# Shaping a helical minibinder against a DUF5615 protein

The target is a bacterial protein containing a DUF5615 domain. The site of interest is a stretch of beta strand with neighbouring helices and loops, and the binder is an 80-residue miniprotein with two helices.

Target sequence: MLRIYLDANTSEALADALRREGFEVVRAQEVGLQDAEDITHLSWSSEHGYVLFTFDAKTMPKAIDEWQAMGNEHSGVIICEQMLKDAVSVIVRRLKNMAKVHTNKTLKNVTLHLGVVWDKPIQEGEGNG

Starting binder: QQLSEDVIKFFEFFRRQMQRVARMADSGESSEEEQEAYRQIIEYNLLEYEAWFRRKKKKQQQQQQGQQQQQQQQQQQQQQ

Predicted complex (target, then binder):
């Protein structure tokens, strides 16, 4: 089970769906960061041990580069395509599959794209059972 | 066009992140669990890049062939 921080550009429906699946979720809006910049989201999630989930593939990479150039570590970042913003079931499925392989510990300093690779459980693909 | 530039920038970002992860895996200070996670991250990002590249290449071929050949075939098939 992953601890996930959702930036302000995510829906309440996504947060609710993830919580129903057993994820620990904090929304930016719930901690007063609804208007914060990318680097502030990265700072908060890193300080509190949450992997940061974002649709912001254009500007979050720069914030990550700047954060790392300052010598800082982060607690993980998951970047998802904006076109999936309304496909809550797809996002949840991919995160569940990722959580079978990764923990908050193994995601430290890691940036992953929540792409088609995560549509299937990796162990089932190897199991060939 | 703008989507193509964004995809290129995104790929270059992940290439830099993979290089950073590879340095962390080689440092000798990472635990065995962290080293395995880093290798998996590199593999998963490479697989995502390969899927993106194949999709981009296929879309480009279909757009070029479909626009020219189907127009010519439609003109010949108007007999039916």
């Amino acid at each position: 089970m992953l601890r996930i921080y959702l930036d302000a550009n995510t829906s309440e429906a996504l947060a609710d769906a993830l919580r129903r699946e057993g994820f620990e979720v904090v929304r930016a809006q719930e901690v007063g960061l609804q208007d914060a910049e990318d680097i502030t989201h990265l700072s908060w999630s890193s300080e509190h041990g949450y992997v940061l989930f974002t649709f912001d593939a254009k500007t979050m990479p720069k914030a990550i580069d700047e954060w790392q150039a300052m010598g800082n570590e982060h607690s993980g970042v998951i970047i998802c395509e904006q076109m999936l913003k309304d496909a809550v079931s797809v996002i949840v499925r991919r995160l569940k599959n990722m959580a079978k392989v990764h923990t908050n510990k193994t995601l430290k300093n890691v940036t992953l794209h929540l792409g088609v690779v995560w549509d299937k459980p990796i162990q089932e693909g190897e199991g060939n059972g | 066009q703008q989507l193509s530039e964004d995809v290129i920038k995104f790929f270059e970002f992940f290439r830099r992140q993979m290089q950073r992860v590879a340095r962390m895996a080689d440092s000798g200070e990472s635990s065995e669990e962290e080293q395995e996670a880093y290798r998996q991250i590199i593999e998963y990002n490479l697989l995502e890049y390969e899927a993106w590249f194949r999709r981009k290449k296929k879309k480009q071929q279909q757009q070029q062939q479909g626009q020219q050949q189907q127009q010519q075939q439609q003109q010949q098939q108007q007999q039916q």

All structures and outcomes here come from computer predictions assessed at the interface, and none is measured. Each step makes substitutions in the current lead, the best design so far, and is compared with it.

## The binder's two helices

The starting design has no reliably predicted position on the target, so its residues have no known partners. Does D6R/I41M/N45Q, which reverses a charge in the first helix and alters two side chains in the second, reduce predicted affinity? Yes, it seems to. The variant has no dependable placement either, so there are no contacts to explain the decline.

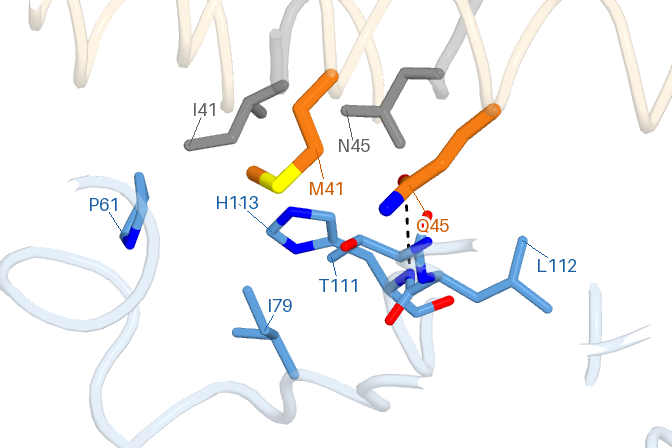
I41M/N45Q near target Thr111, Leu112 and His113, with the old binder overlaid on the new pose; old side chains are gray, new ones orange and target residues blue. Throughout, dashed lines are the polar contacts of just the one model drawn; the text follows the consensus of the predictions, so the two can differ.

Is F13M/R16M/Y38I, which trades two rings and a positive charge for aliphatic side chains, likely to strengthen binding? No, it probably weakens it. The binder's position remains uncertain, and so does the cause.

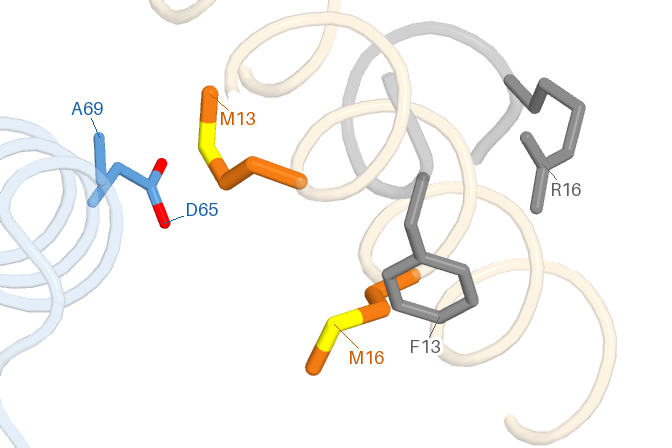
F13M/R16M near target Asp65 and Ala69, with the old binder overlaid on the new pose.

If you tried Q17S/A37S/Y44D, putting small polar groups on both helices, what would you anticipate? The prediction is a decline, again without a settled complex. Serine and aspartate generally favor helices less than the residues they replace, which may contribute.

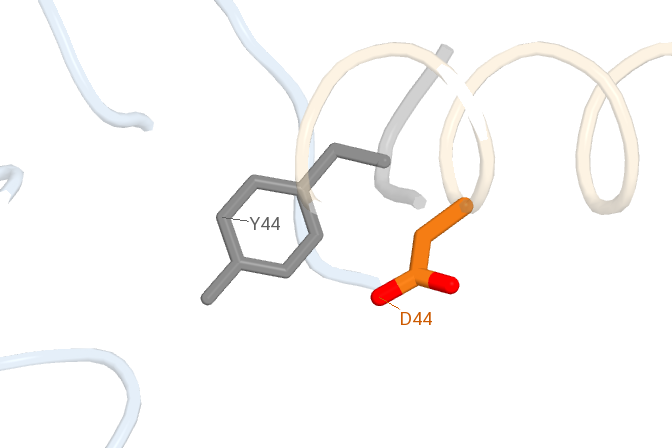
Y44D, with the old binder overlaid on the new pose and no target residue close enough to draw.

Might F10W/I41L/Y44E, with a larger ring at 10, a reshaped side chain at 41 and an acid at 44, be expected to bind more poorly? Yes, poorer binding is expected. No trustworthy interface emerges to say why.

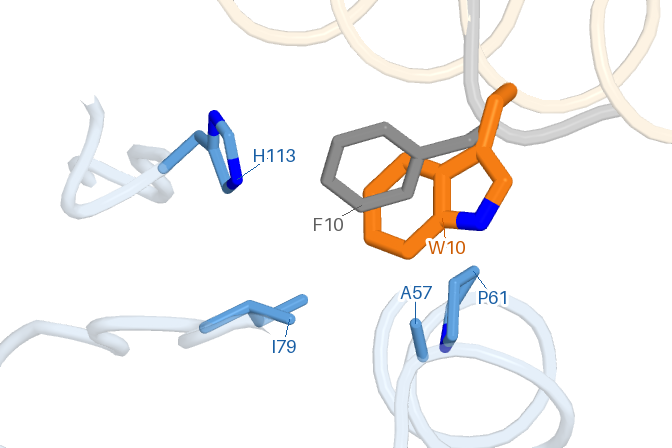
F10W with target Ala57, Pro61, Ile79 and His113.

Would you expect D6T/F10Y/Y44N/E48V, which removes two negative charges, adds a hydroxyl at 10 and drops the ring at 44, to destabilise the complex? Yes, it is likely destabilised, though the model still cannot place the binder with assurance.

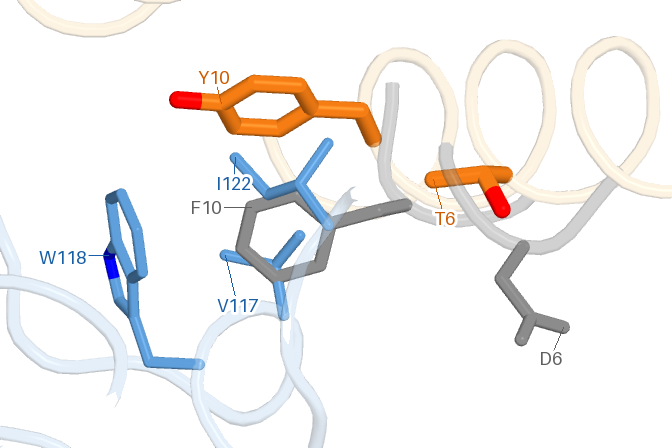
F10Y/D6T near target Val117, Trp118 and Ile122, with the old binder overlaid on the new pose.

After F13Y/F14Y/R16F/L47Y, which enriches the helices in aromatic groups, does predicted binding go down? Yes, it does. Rings can bury a lot of surface, but these yield no well-defined docking.

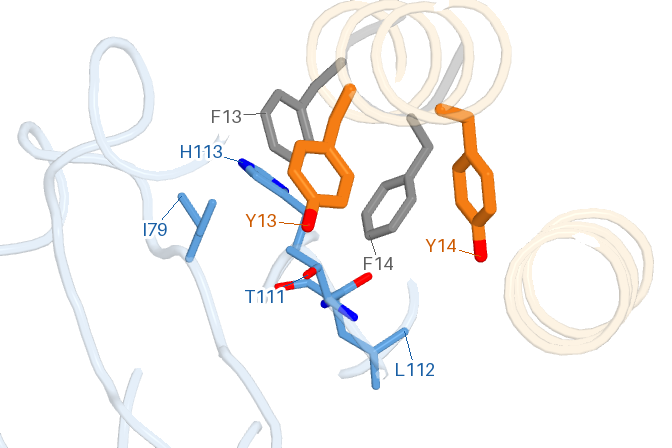
F13Y/F14Y near target Ile79, Thr111, Leu112 and His113, with the old binder overlaid on the new pose.

Does F13L/L47H/E48K, which removes a ring at 13, adds a polar one at 47 and reverses the charge at 48, reduce affinity? Yes, computed affinity falls. The placement stays unresolved, and the starting design remains the current lead.

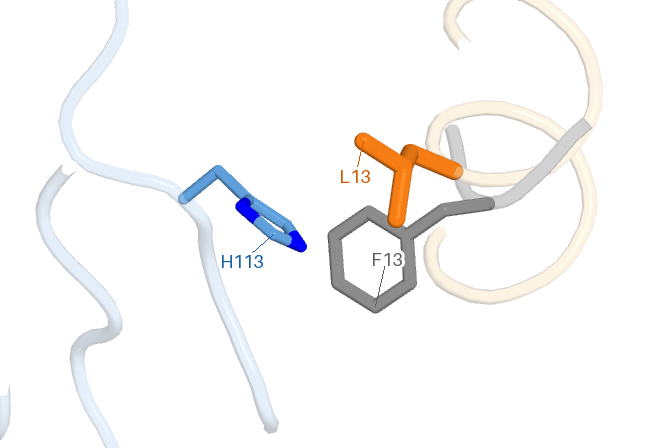
F13L near target His113, with the old binder overlaid on the new pose.

Is F10L/N45Q/E48D/Q69A likely to strengthen binding? It swaps a ring for leucine, lengthens an amide, shortens an acid and trims a distant glutamine. Yes, the predicted gain is large, and all four substitutions carry forward.

The binder now has a well-defined position. Its Leu10 rests against target Ala57 and its Gln45 against Leu112, while Ala69 makes no lasting contact. Binder Asp48 hydrogen-bonds to His113 and to the backbone of Gly115 and Val116, and lies against Gly115 and Val117. A short carboxylate is well suited to accepting hydrogen bonds from a loop's backbone, so it plausibly anchors the helix. No substitution is isolated, however, and N45Q has already appeared in a variant that fared worse.

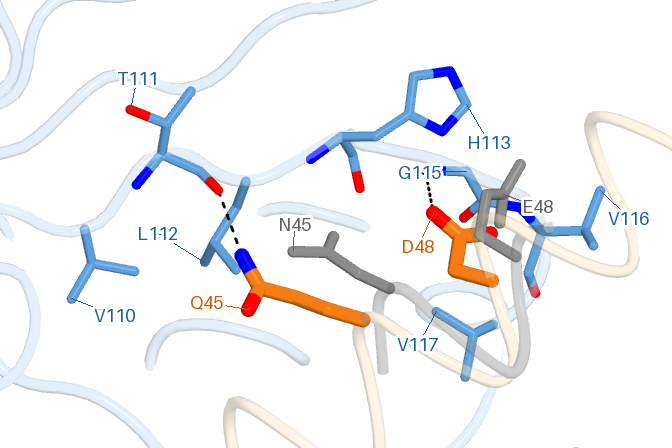
E48D/N45Q with target residues Val110 to His113 and Gly115 to Val117.

## The second helix and the nonpolar surface

In the current lead, binder Ile41 sits against target His102 and Val110, and Gln45 against Leu112. If you tried I41M/Q45M, what would you anticipate? A steep predicted decline, with the binder's position uncertain once more. Methionine is flexible and lacks both isoleucine's branching and glutamine's amide, so either shape or hydrogen bonding may be what is missed.

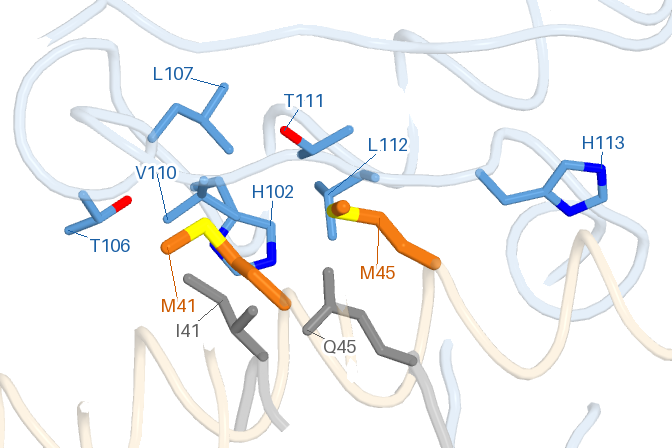
Q45M/I41M overlaid on the earlier design's pose, near target His102, Val110, Leu112 and His113.

Might Q19A/I41R/Y44L/R55E be expected to bind more poorly? Binder Gln19 has no steady partner, Ile41 meets His102 and Val110, Tyr44 lies against Val101, Trp118 and Ile122, and Arg55 forms a salt bridge with Glu81. Yes, much poorer binding is expected, and the defined placement disappears. Two electrostatic explanations are plausible: Arg41 brings charge to a largely nonpolar contact, and Glu55 could repel the target's Glu81.

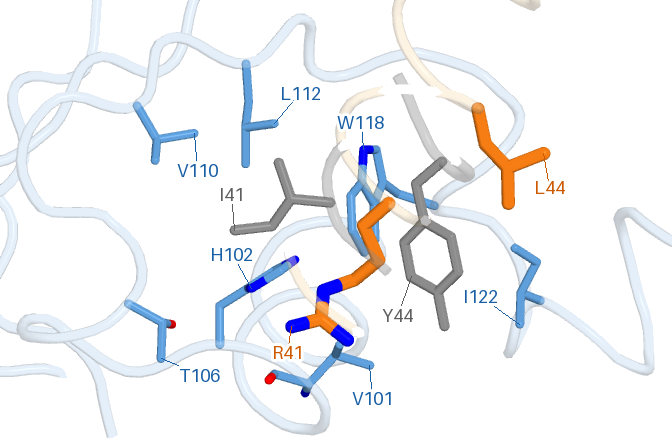
I41R/Y44L overlaid on the earlier design's pose, near target Val101, His102, Val110, Trp118 and Ile122.

Would you expect V21I/Y44L/Y49V to destabilise the complex? Binder Val21 touches target Val110, Tyr44 covers Val101, Trp118 and Ile122, and Tyr49 leans on His113. No, the complex is likely stabilised by a wide margin, and this variant becomes the current lead.

Ile21 keeps the Val110 contact with an extra carbon. Leu44 gives up Val101 but meets Val117 alongside Trp118 and Ile122. Val49 only grazes His113, and binder Ala37 loses contact with Thr106. Shedding two bulky tyrosines may let the helix seat better, although the credit belongs to the set. Y44L also appears in the previous step, a reminder that a losing combination can contain a residue the interface accepts.

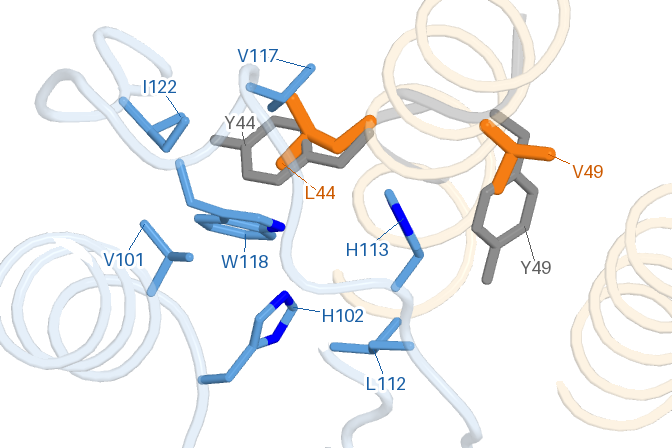
Y44L/Y49V with target Val101, His113, Val117, Trp118 and Ile122.

Neither Ile42 nor Gln72 of the binder makes steady contact with the target. After I42L/Q72A, does predicted binding go down? No, it goes up, and both substitutions join the current lead. The new residues have no lasting target contacts either, but binder Gln17 gains a hydrogen bond to Thr111 and Tyr38 now reaches Val110. The effect is presumably indirect, perhaps because leucine and alanine favor helices and help present their neighbours.

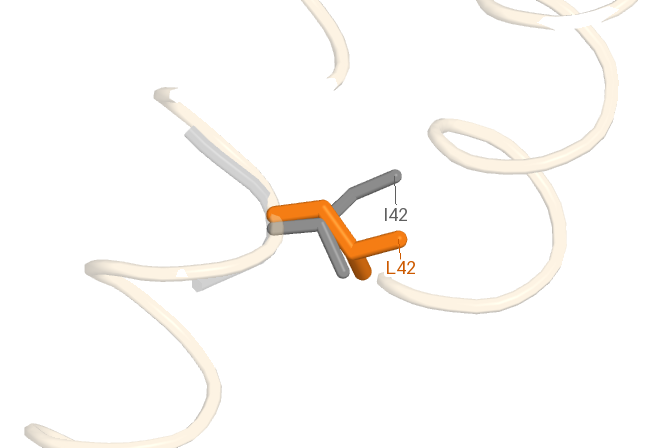
I42L, with no target residue close enough to draw.

## The central strand and its polar borders

Binder Phe14 nestles against target Ile79, Leu112 and His113, Ile41 against His102 and Val110, and Ala51 just brushes Val116. Does F14H/I41M/A51L reduce affinity? Yes, predicted affinity drops sharply.

His14 retains only His113. Met41 adds Leu112 to its partners, and Leu51 merely skims Val116 and Val117. Elsewhere, binder Trp52 gains a hydrogen bond to Glu81, but the Gln17–Thr111 and Asp48–His113 hydrogen bonds and the Tyr38–Val110 contact are lost. A smaller, polar ring probably covers Ile79 and Leu112 poorly, and the scattered losses suggest the whole interface shifts.

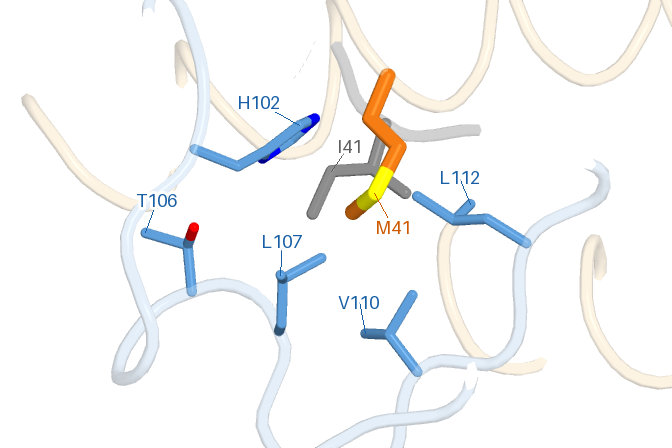
I41M with target His102, Thr106, Leu107, Val110 and Leu112.

Is E34Q/Q40D likely to strengthen binding? Binder Glu34 has only a glancing contact with target Lys105, as does Gln40 with Val101, Ile122, Gln123 and Glu126. No, it probably weakens it greatly, and the binder can no longer be placed reliably. Such light contacts hardly explain so large a change. Charge might, since the variant removes an acid near Lys105 and adds one near Glu126.

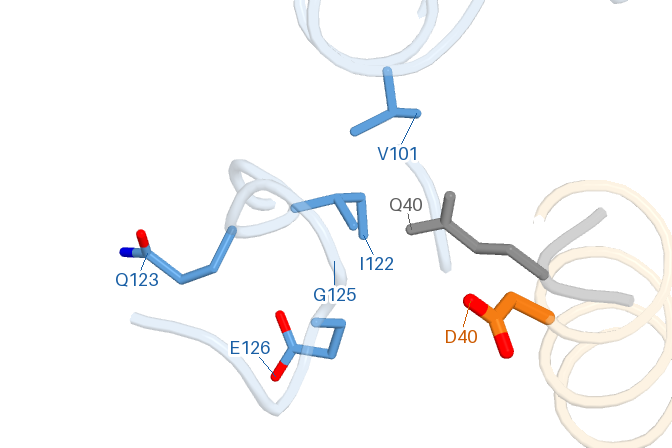
Q40D overlaid on the earlier design's pose, near target Val101, Ile122, Gln123 and Glu126.

Binder Gln17 hydrogen-bonds to target Gln68 and Thr111 and also rests on Thr111, while Gln40 remains peripheral. If you tried Q17L/Q40K, what would you anticipate? A large predicted decline, with no assured docking. Leucine cannot replace the amide's hydrogen bonds and may leave polar partners unsatisfied. Lys40 could also contribute, as both charges tried there occur in losing variants.

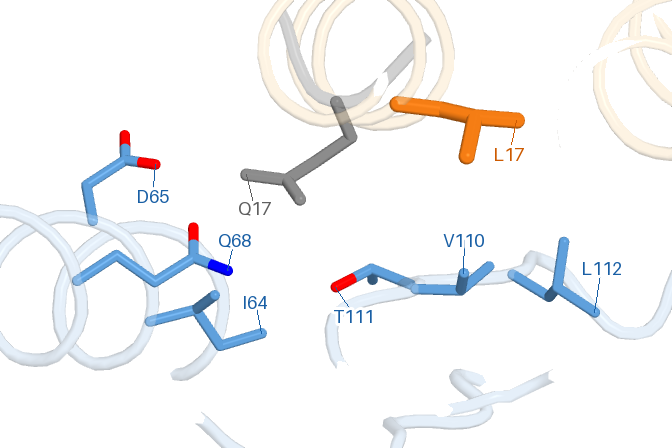
Q17L with target Ile64, Asp65, Gln68 and Thr111.

Might F14L/R16F/Y38F/I41M be expected to bind more poorly? Binder Phe14 covers Ile79, Leu112 and His113, Arg16 forms a salt bridge with Asp65, and Tyr38 and Ile41 share Val110, with Ile41 also touching His102. Yes, far poorer binding is expected, and the placement becomes uncertain. Phenylalanine at 16 cannot pair with Asp65, and the other substitutions reshape contacts along the strand, so there are several possible causes.

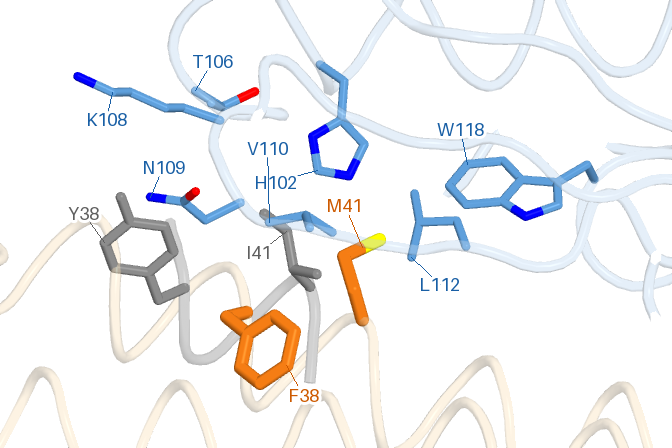
I41M/Y38F with target His102, Thr106, Val110 and Leu112.

Would you expect F13E/R20M/D48E to destabilise the complex? Binder Phe13 lies against target Pro61, Ile64, Asp65 and Thr111, and Arg20 lies along Gln68 and hydrogen-bonds to it. Asp48 bonds to His113 and the backbone of Gly115 through Val117. Yes, the complex is likely much less stable, and its arrangement is no longer defined. Glu13 would put an acid beside Asp65, and Met20 lacks arginine's hydrogen-bond donors. Glu48, also present in the starting design, may be too long to fit the loop.

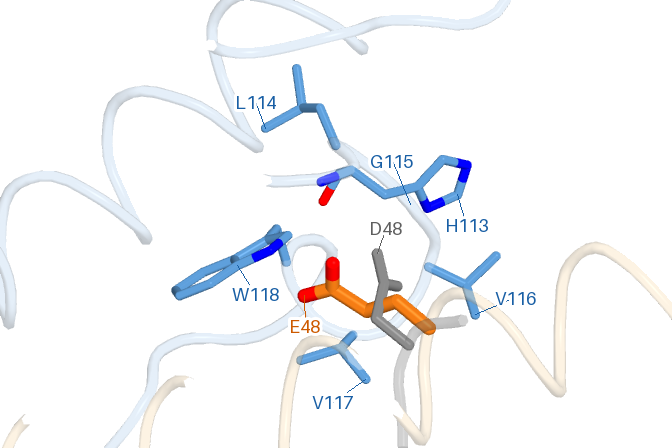
D48E overlaid on the earlier design's pose, near target residues His113 to Trp118.

## The interface as a whole

The best design combines F10L/N45Q/E48D/Q69A, V21I/Y44L/Y49V and I42L/Q72A. It is predicted to bind far better than the start, with a confidently modelled interface.

Final binder: QQLSEDVIKLFEFFRRQMQRIARMADSGESSEEEQEAYRQILELQLLDVEAWFRRKKKKQQQQQQGQQAQQAQQQQQQQQ

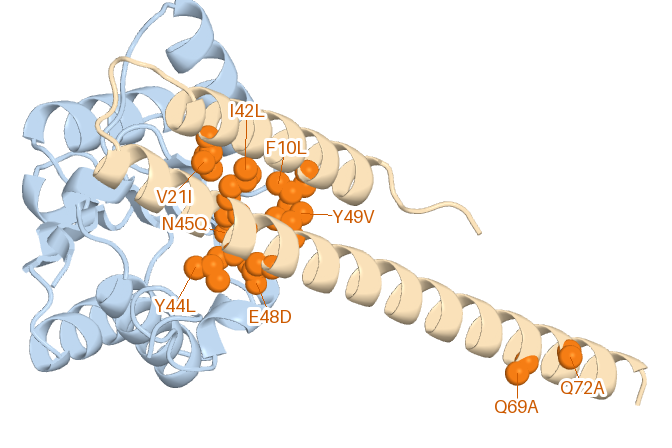
The final complex, with the target pale blue, the binder pale orange and side chains that differ from the start as orange spheres.

The predictions favor a nonpolar centre, though every substitution was tested in company. On the binder's first helix, that means leucine at 10 against Ala57, phenylalanine at 13 over Pro61 and Ile64, and phenylalanine at 14 over Ile79 and Leu112. Ile21, Tyr38 and Ile41 gather around the target's Val110, and Leu44 meets Val117, Trp118 and Ile122.

Around this centre, the predictions favor matched polar groups. These are a short acid at 48 for His113 and the following loop, glutamine at 45 for the His113 backbone, and Gln17 and Arg20 for Gln68, with Gln17 also reaching Thr111. Salt bridges link binder Asp6 to Lys58, Arg16 to Asp65, and Arg55 and Lys56 to Glu81.

They disfavor combinations that place acids near the target's Asp65, Glu81 or Glu126, or that swap hydrogen-bonding side chains for nonpolar ones. Replacing Phe13, Phe14 or Ile41 is also best avoided, since every variant that does so is predicted to bind worse.